The target was glutaredoxin 2 from an unclassified Nocardioides, possibly one domain of the protein: MPLIPPVHHSAGTPATGSQPAAAMRVTVVESEACHFCEDALAALSGFAQDHEFALDVVDIRSQTGQALVQRHRPSLTPLVLVDGEFFSQGRLPRRKFAKLLTARGLDG

The starting binder was a nanobody: QVQLQESGGGLVQAGGSLRLSCAASGSIDRNTLMGWYRQAPGKQRELVAVILAGYTRYADSVKGRFTISRDNAKNTVYLQMDSLRPEDTAVYYCNALVLTYTRGNYWGQGTQVTVSS

Folding the sequences together gives this model.
Amino acid sequence: MPLIPPVHHSAGTPATGSQPAAAMRVTVVESEACHFCEDALAALSGFAQDHEFALDVVDIRSQTGQALVQRHRPSLTPLVLVDGEFFSQGRLPRRKFAKLLTARGLDG
Amino acid sequence: QVQLQESGGGLVQAGGSLRLSCAASGSIDRNTLMGWYRQAPGKQRELVAVILAGYTRYADSVKGRFTISRDNAKNTVYLQMDSLRPEDTAVYYCNALVLTYTRGNYWGQGTQVTVSS
Repeated sequence: MPLIPPVHHSAGTPATGSQPAAAMRVTVVESEACHFCEDALAALSGFAQDHEFALDVVDIRSQTGQALVQRHRPSLTPLVLVDGEFFSQGRLPRRKFAKLLTARGLDG
Repeated sequence: QVQLQESGGGLVQAGGSLRLSCAASGSIDRNTLMGWYRQAPGKQRELVAVILAGYTRYADSVKGRFTISRDNAKNTVYLQMDSLRPEDTAVYYCNALVLTYTRGNYWGQGTQVTVSS
């Protein structure tokens, strides 16, 4: 599941076909032996069963994971991004995430 | 397209064990949310266990007795069911939720598990 451009088109160009800019994308940068990562992924998998968002799980040691850590400089894992922007680190704030789903019209 | 085929169901005495297998064909990866669900006669389908990128979650009624696992080389998800009870009697379904922005939700045909007293 690549970033915005390869599966898709820029937001300002409503091309024919797909509408990937409408889909919320959650990225989780995780490490081994990480209790907060287990908690976050359990919560997100539950949300994903009831709400339509994409979920990418990225190993912190991968090239992509390292690039994200360098950009966002988290002090805790997991690092959670929504549409490429910082959302949380460490324990996933479930109420904040649920409010985000509602704000995006994804609570259905 | 993903096709899922369950196997390993059957009749077993209470206290016994069964291992269910779910062979997947098509495109799944470690970021696909795989799971087992079950439906008893006259009841709604309920979650049993899920696995995503090696992380697992279980329904409270099966914690400590059931174990979900995944063999990526064989493209197969397993459910080890120990200490079976008559209440575990149900049709067990494998599920794959491909979490891309175009989402794919795939179900197997189900395998019957019957636990007798």

The site paired a target helix, carrying Leu41, Ala42, Ser45 and Ala48, with strand residues including Glu30, Leu55, Asp56 and Val57. All three of the nanobody's binding loops, CDR1 to CDR3, reached this surface. Numbering here is sequential along each chain and follows no antibody scheme. All structures and binding effects were computed, not measured.

## Variant 1: two CDR3 positions

Leu99→Ile + Tyr101→Ser made predicted binding far weaker. Leu99 had rested against target Ala48 and Leu55 and shared a backbone hydrogen bond with the latter, while Tyr101 only grazed the target. The variant could not be placed reliably. Isoleucine branches closer to the backbone and may have disturbed that pairing, but neither substitution was tested alone.

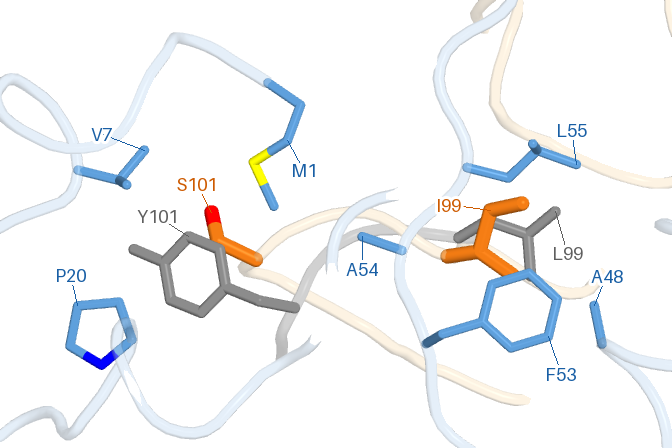
Leu99→Ile + Tyr101→Ser overlaid on the earlier pose near target Ala48, Ala54 and Leu55, with old side chains gray, new ones orange and target residues blue. Only one of the repeated predictions is pictured each time, with dashes for its possible hydrogen bonds; the discussion ignores those that don't recur across predictions.

## Variant 2: CDR2 and CDR3

Ala53→Tyr + Arg103→Leu was predicted to be very damaging. Ala53 had touched target Val57, and Arg103 had hydrogen-bonded to the backbone of target Ala48 and His51. Tyrosine needs much more room and leucine's side chain cannot donate hydrogen bonds, so either could explain why no convincing complex emerged.

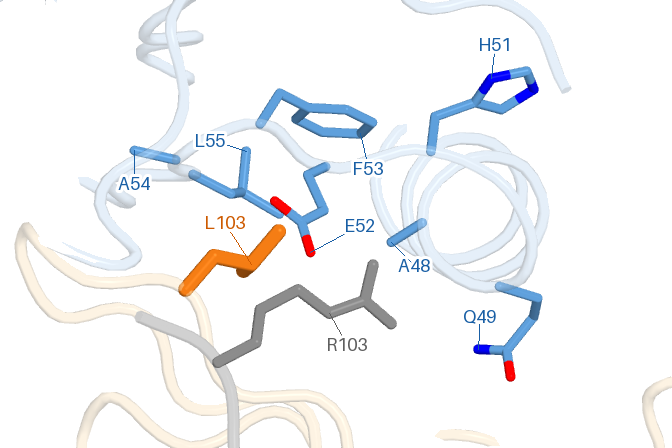
Arg103→Leu beside target Ala48, His51 and Glu52.

## Variant 3: a ring at 99

With Leu99→Phe, computed binding went down sharply, and the nanobody's placement became uncertain. Phenylalanine is also hydrophobic, so the space beside target Ala48 and Leu55 probably favored leucine's size and shape.

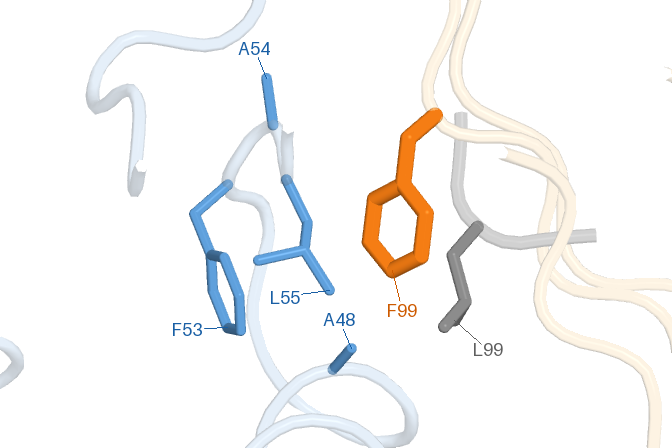
Leu99→Phe near target Ala48 and Leu55.

## Variant 4: two asparagines

Asn31→Ser + Asn105→Asp made predicted binding stronger. In CDR1, Asn31 had only brushed the target strand, whereas Ser31 hydrogen-bonded to target Asp56 and the backbone of Val57. The nanobody shifted, and its Arg57 left target Ala42. Position 105 had no steady contact in either form, making serine the likelier, though unproven, contributor. Both substitutions were carried into the current lead.

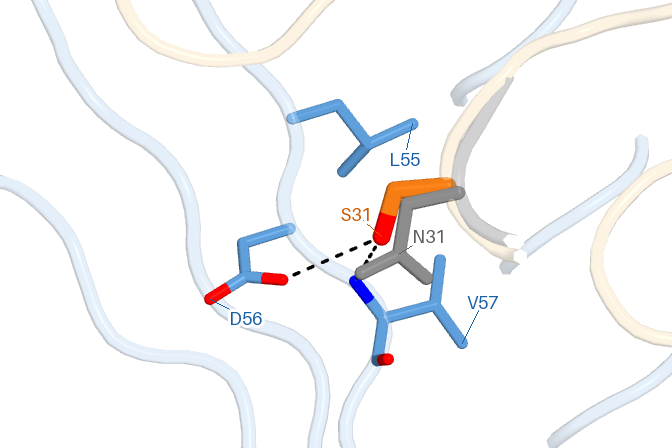
Asn31→Ser by target Leu55, Asp56 and Val57, with the old binder overlaid on the new pose.

## Variant 5: two CDR3 charges

Arg103→Trp + Asp105→Ala was predicted to destabilize the complex severely, leaving no dependable arrangement. Asp105 had lacked a steady partner, so suspicion fell on the loss of Arg103's bonds to the target backbone, although the pair did not isolate it.

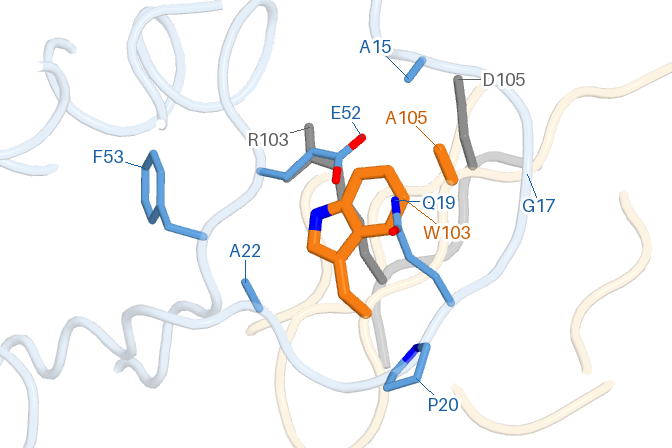
Arg103→Trp + Asp105→Ala with target Pro20, Glu52 and Phe53.

## Variant 6: arginine at 31

Ser31→Arg sent computed binding far down. A positive charge might seem a good match for target Asp56, but no credible placement was found. Serine's short reach probably suited close hydrogen bonding to the strand, where a long arginine would be crowded.

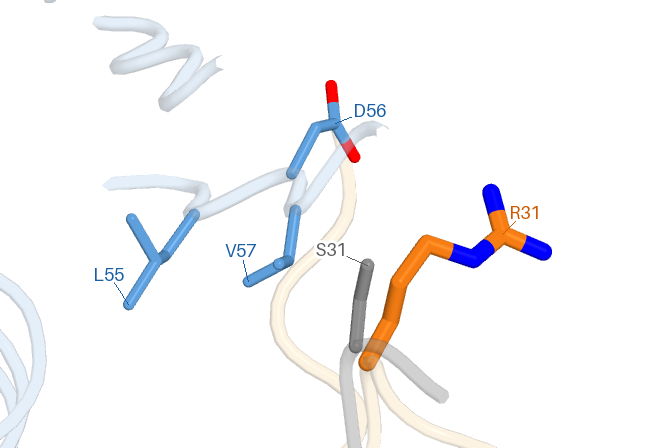
Ser31→Arg alongside target Leu55, Asp56 and Val57.

## Variant 7: valine at 100

Predicted binding was weaker with Thr100→Val. The CDR3 threonine had skimmed target Leu55 and Asp56, and valine settled against Asp56 as the nanobody moved. Placing a nonpolar group against a carboxylate may have displaced water without supplying a hydrogen bond in return.

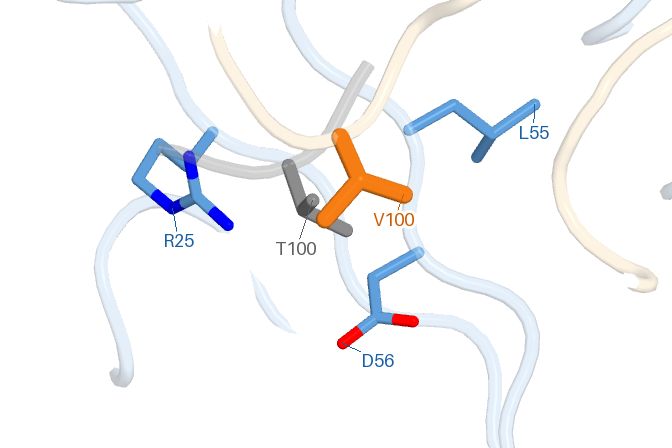
Thr100→Val near target Arg25, Leu55 and Asp56.

## Variant 8: a side chain at 54

Gly54→Ser was predicted to be advantageous and joined the current lead. The CDR2 glycine had made no steady contact, while serine hydrogen-bonded to target Glu30, a plausible source of the gain. The interface also rearranged. Binder Tyr55 exchanged its contacts with target Glu30 and Cys37 for one with Ala42, binder Tyr101 met target Arg25, and framework Tyr37 lost its hydrogen bond to target Gln49.

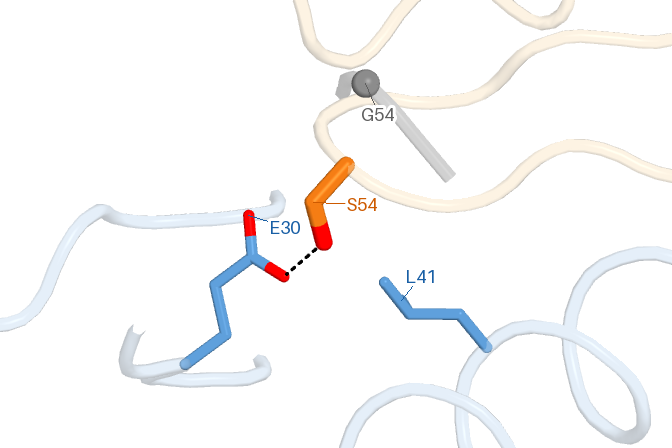
Gly54→Ser with target Glu30 and Leu41.

## Variant 9: alanine at 31

Computed binding went down with Ser31→Ala. Removing the hydroxyl cost the hydrogen bonds to target Asp56 and Val57, and alanine leaned on target Leu55 instead. In the shifted complex, binder Ser54 also lost its bond to target Glu30. New contacts, including a salt bridge from binder Arg30 to target Glu38, apparently did not compensate.

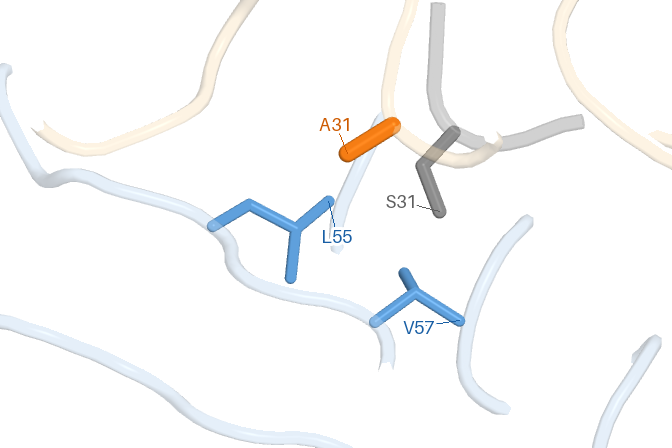
Ser31→Ala by target Leu55 and Val57, with the old binder overlaid on the new pose.

## Variant 10: positions 53 and 103

Ala53→Tyr + Arg103→His gave much weaker predicted binding and no trustworthy model of the complex. Tyrosine may have crowded target Val57, and histidine may have been too short to replace arginine's bonds to the target backbone. The two effects could not be separated.

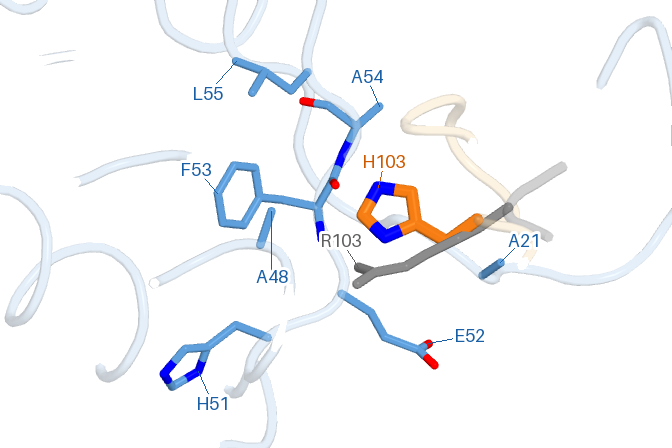
Arg103→His overlaid on the earlier pose near target Ala48 and His51.

## Variant 11: an acid and a ring

Tyr55→Asp + Leu97→Phe was predicted to be highly damaging, with no well-defined interface. Tyr55 had covered target Leu41 and Ala42, a nonpolar patch ill suited to a charge. Enlarging CDR3's Leu97, which lay against target Gln49, could also have contributed.

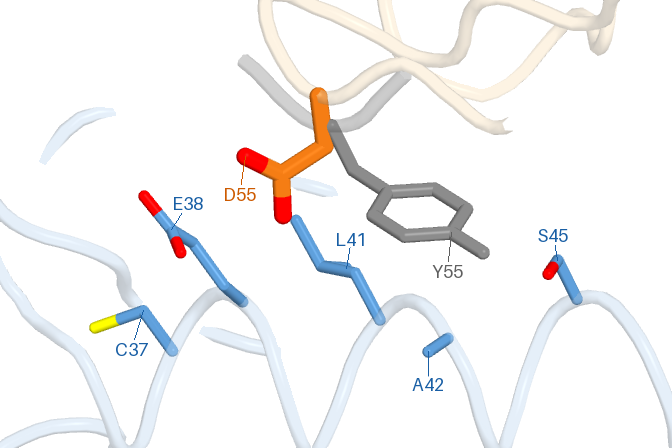
Tyr55→Asp overlaid on the earlier pose near target Glu38, Leu41 and Ala42.

## Variant 12: facing the helix

Leu33→Thr + Tyr55→Leu was predicted to destabilize the complex. CDR1's Leu33 had pressed against target Ser45 and Gln49, but the smaller, polar threonine made only glancing contacts. The nanobody moved, leaving Leu55 on target Pro2, Ile4 and Glu38 instead of Leu41 and Ala42, and binder Ser31 lost its bond to target Asp56. Either substitution could have prompted the move.

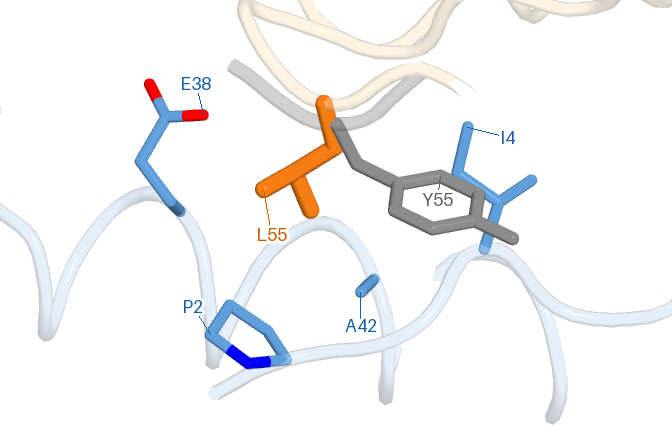
Tyr55→Leu among target Pro2, Ile4, Glu38 and Ala42, with the old binder overlaid on the new pose.

## Variant 13: leucine at 103

On its own, Arg103→Leu drove computed binding steeply down, and the binding mode was unresolved. Arginine can donate hydrogen bonds to carbonyls left exposed near the end of a helix. Losing those to target Ala48 and His51 would fit every variant that replaced this residue.

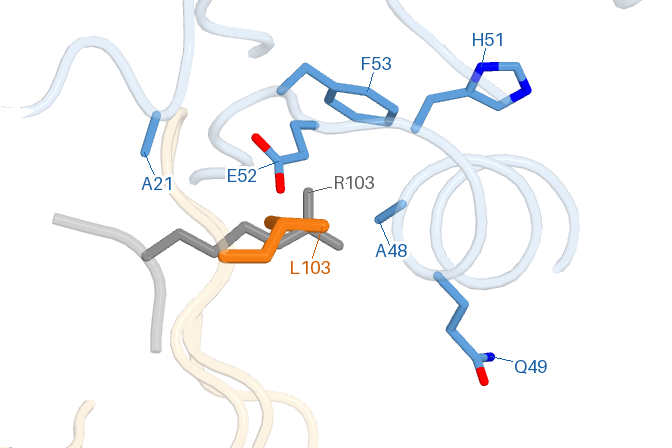
Arg103→Leu overlaid on the earlier pose beside target Ala48, Gln49 and His51.

## Variant 14: a base and a hydroxyl

Predicted binding was far weaker for Tyr55→Arg + Leu97→Ser, which found no reliable orientation. Charges of both signs had now fared poorly opposite target Leu41 and Ala42. Each came with a substitution at binder position 97, however, so charge remained only a suspect.

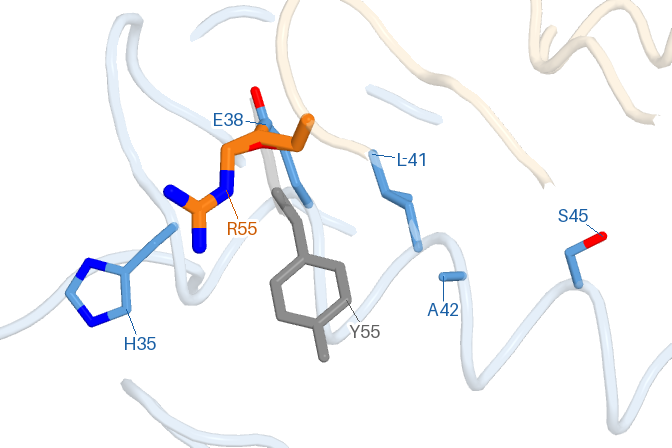
Tyr55→Arg near target Glu38, Leu41 and Ala42.

## Variant 15: leucine at 55

Tyr55→Leu alone was predicted to be tolerated, with binding essentially unchanged. Leucine covered target Leu41 and Ala42 as tyrosine had, suggesting that nonpolar bulk mattered more than the ring. Extra contacts, such as a hydrogen bond from binder Tyr101 to target Arg25, brought no net benefit, and the current lead kept tyrosine. The result pointed to Leu33→Thr, alone or in combination, as the trouble in variant 12.

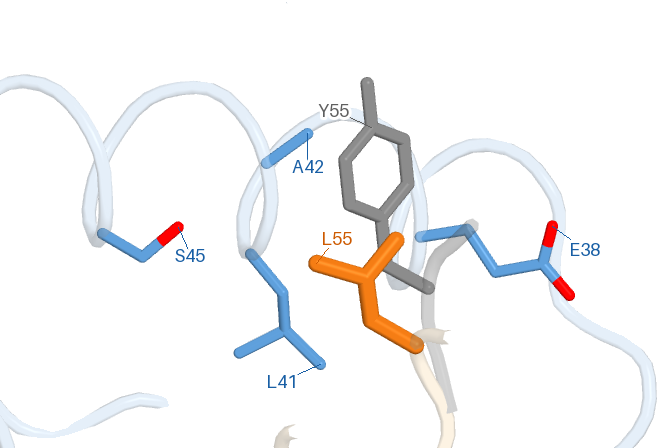
Tyr55→Leu with target Glu38, Leu41, Ala42 and Ser45.

## Variant 16: tryptophan at 33

Leu33→Trp was predicted to destabilize the complex greatly. Leucine had fitted against target Ser45 and Gln49, whereas the variant had no clear placement. The large indole probably could not fit between the nanobody and the helix.

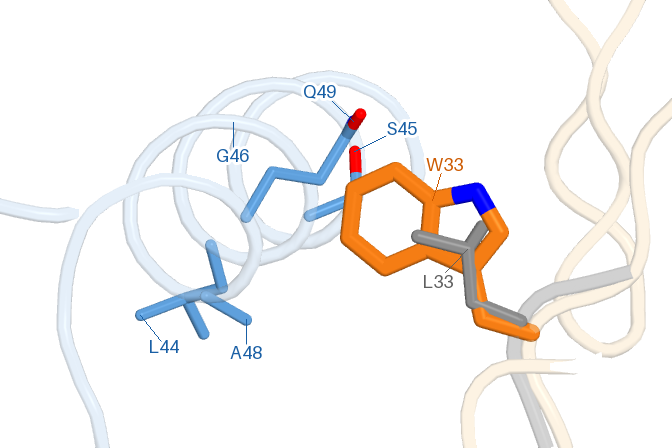
Leu33→Trp overlaid on the earlier pose near target Ser45, Ala48 and Gln49.

## Variant 17: CDR1 and CDR2

With Arg30→Asp + Leu52→Gln, computed binding went down drastically, and the interface could not be modelled with confidence. Binder Arg30 had formed a salt bridge with target Glu30 and touched target Asp59, so aspartate would face two acids. Glutamine would put a polar amide where Leu52 had met target Leu41. Either mismatch could have been responsible.

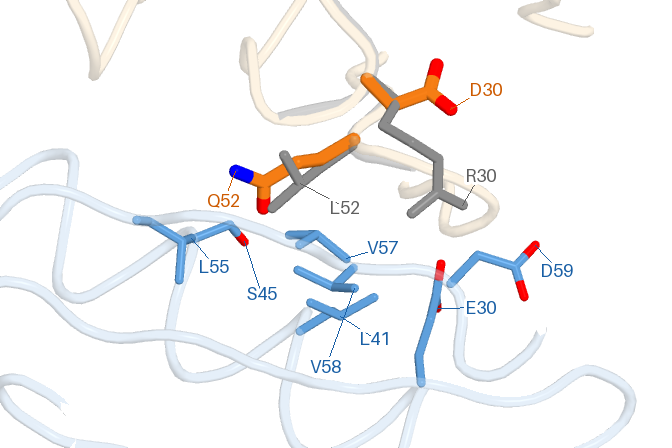
Arg30→Asp + Leu52→Gln overlaid on the earlier pose near target Glu30, Leu41 and Asp59.

## Variant 18: positions 54 and 101

Ser54→Ala + Tyr101→Gln was predicted to be damaging. Alanine could not keep the hydrogen bond to target Glu30, and Gln101 lay on target Ala21 whereas tyrosine had met Arg25. The nanobody shifted, bringing its Thr102 onto target Ser18, but this apparently did not offset the losses.

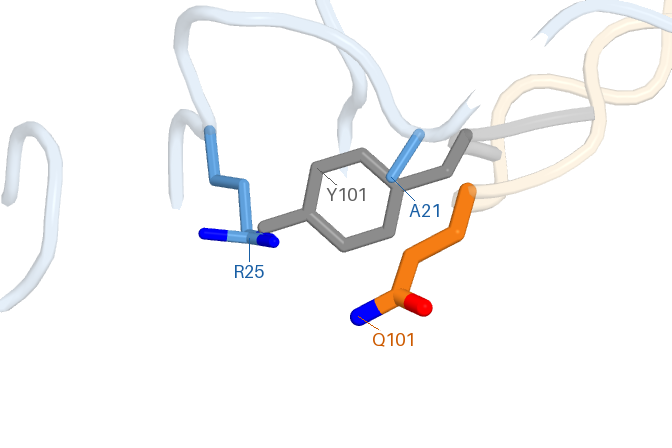
Tyr101→Gln by target Ala21 and Arg25, with the old binder overlaid on the new pose.

## Variant 19: two leucines

Leu33→Ile + Leu97→Val was predicted to stabilize the complex, and both entered the current lead. Ile33 stayed on target Ser45 but left Gln49, while Val97 had no lasting target contact. As the nanobody resettled, its Leu52 gained contact with target Leu55. A better fit there is possible, but the contacts did not clearly explain the gain or assign it to either substitution.

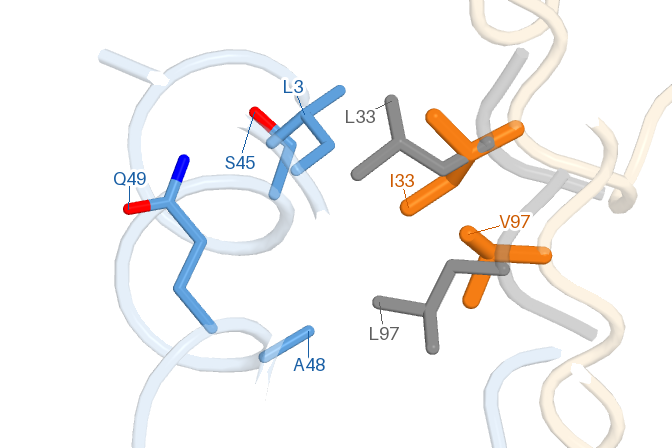
Leu33→Ile + Leu97→Val near target Ser45, Ala48 and Gln49.

## The final design

Variant 19 was the best design overall: QVQLQESGGGLVQAGGSLRLSCAASGSIDRSTIMGWYRQAPGKQRELVAVILASYTRYADSVKGRFTISRDNAKNTVYLQMDSLRPEDTAVYYCNAVVLTYTRGDYWGQGTQVTVSS

It carried Asn31→Ser + Leu33→Ile + Gly54→Ser + Leu97→Val + Asn105→Asp. Its predicted binding was far stronger than the starting nanobody's, and its interface was modelled with confidence.

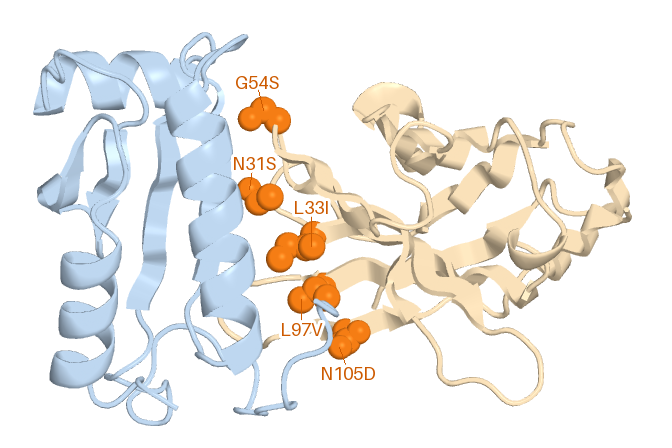
The whole final complex, with the target pale blue, the binder pale orange and side chains that differ from the start as orange spheres.

## What this target wants from a binder

The predictions favored a binder that gripped the target's backbone. In the final design, binder Ser31 hydrogen-bonded to the backbone of target Val57, binder Leu99 to that of target Leu55, and binder Arg103 to that of target Ala48. Single substitutions supported a small hydroxyl at 31, leucine's shape at 99 and a long hydrogen-bond donor at 103.

Around target Glu30, they favored a positive charge at binder position 30 and serine at 54, although the charge was tested only in a pair. Across the helix and neighboring strand, they favored well-sized nonpolar groups on the binder: isoleucine or leucine at 33, leucine at 52, alanine at 53, and tyrosine or leucine at 55. Valine at 97 did well alongside Ile33 without a steady contact of its own.

The clearest things to avoid in the binder were large rings at 33 or 99, replacing Ser31, and giving up Arg103. Paired substitutions also argued, less firmly, against an acid at 30, polarity at 52, bulk at 53 and either charge at 55.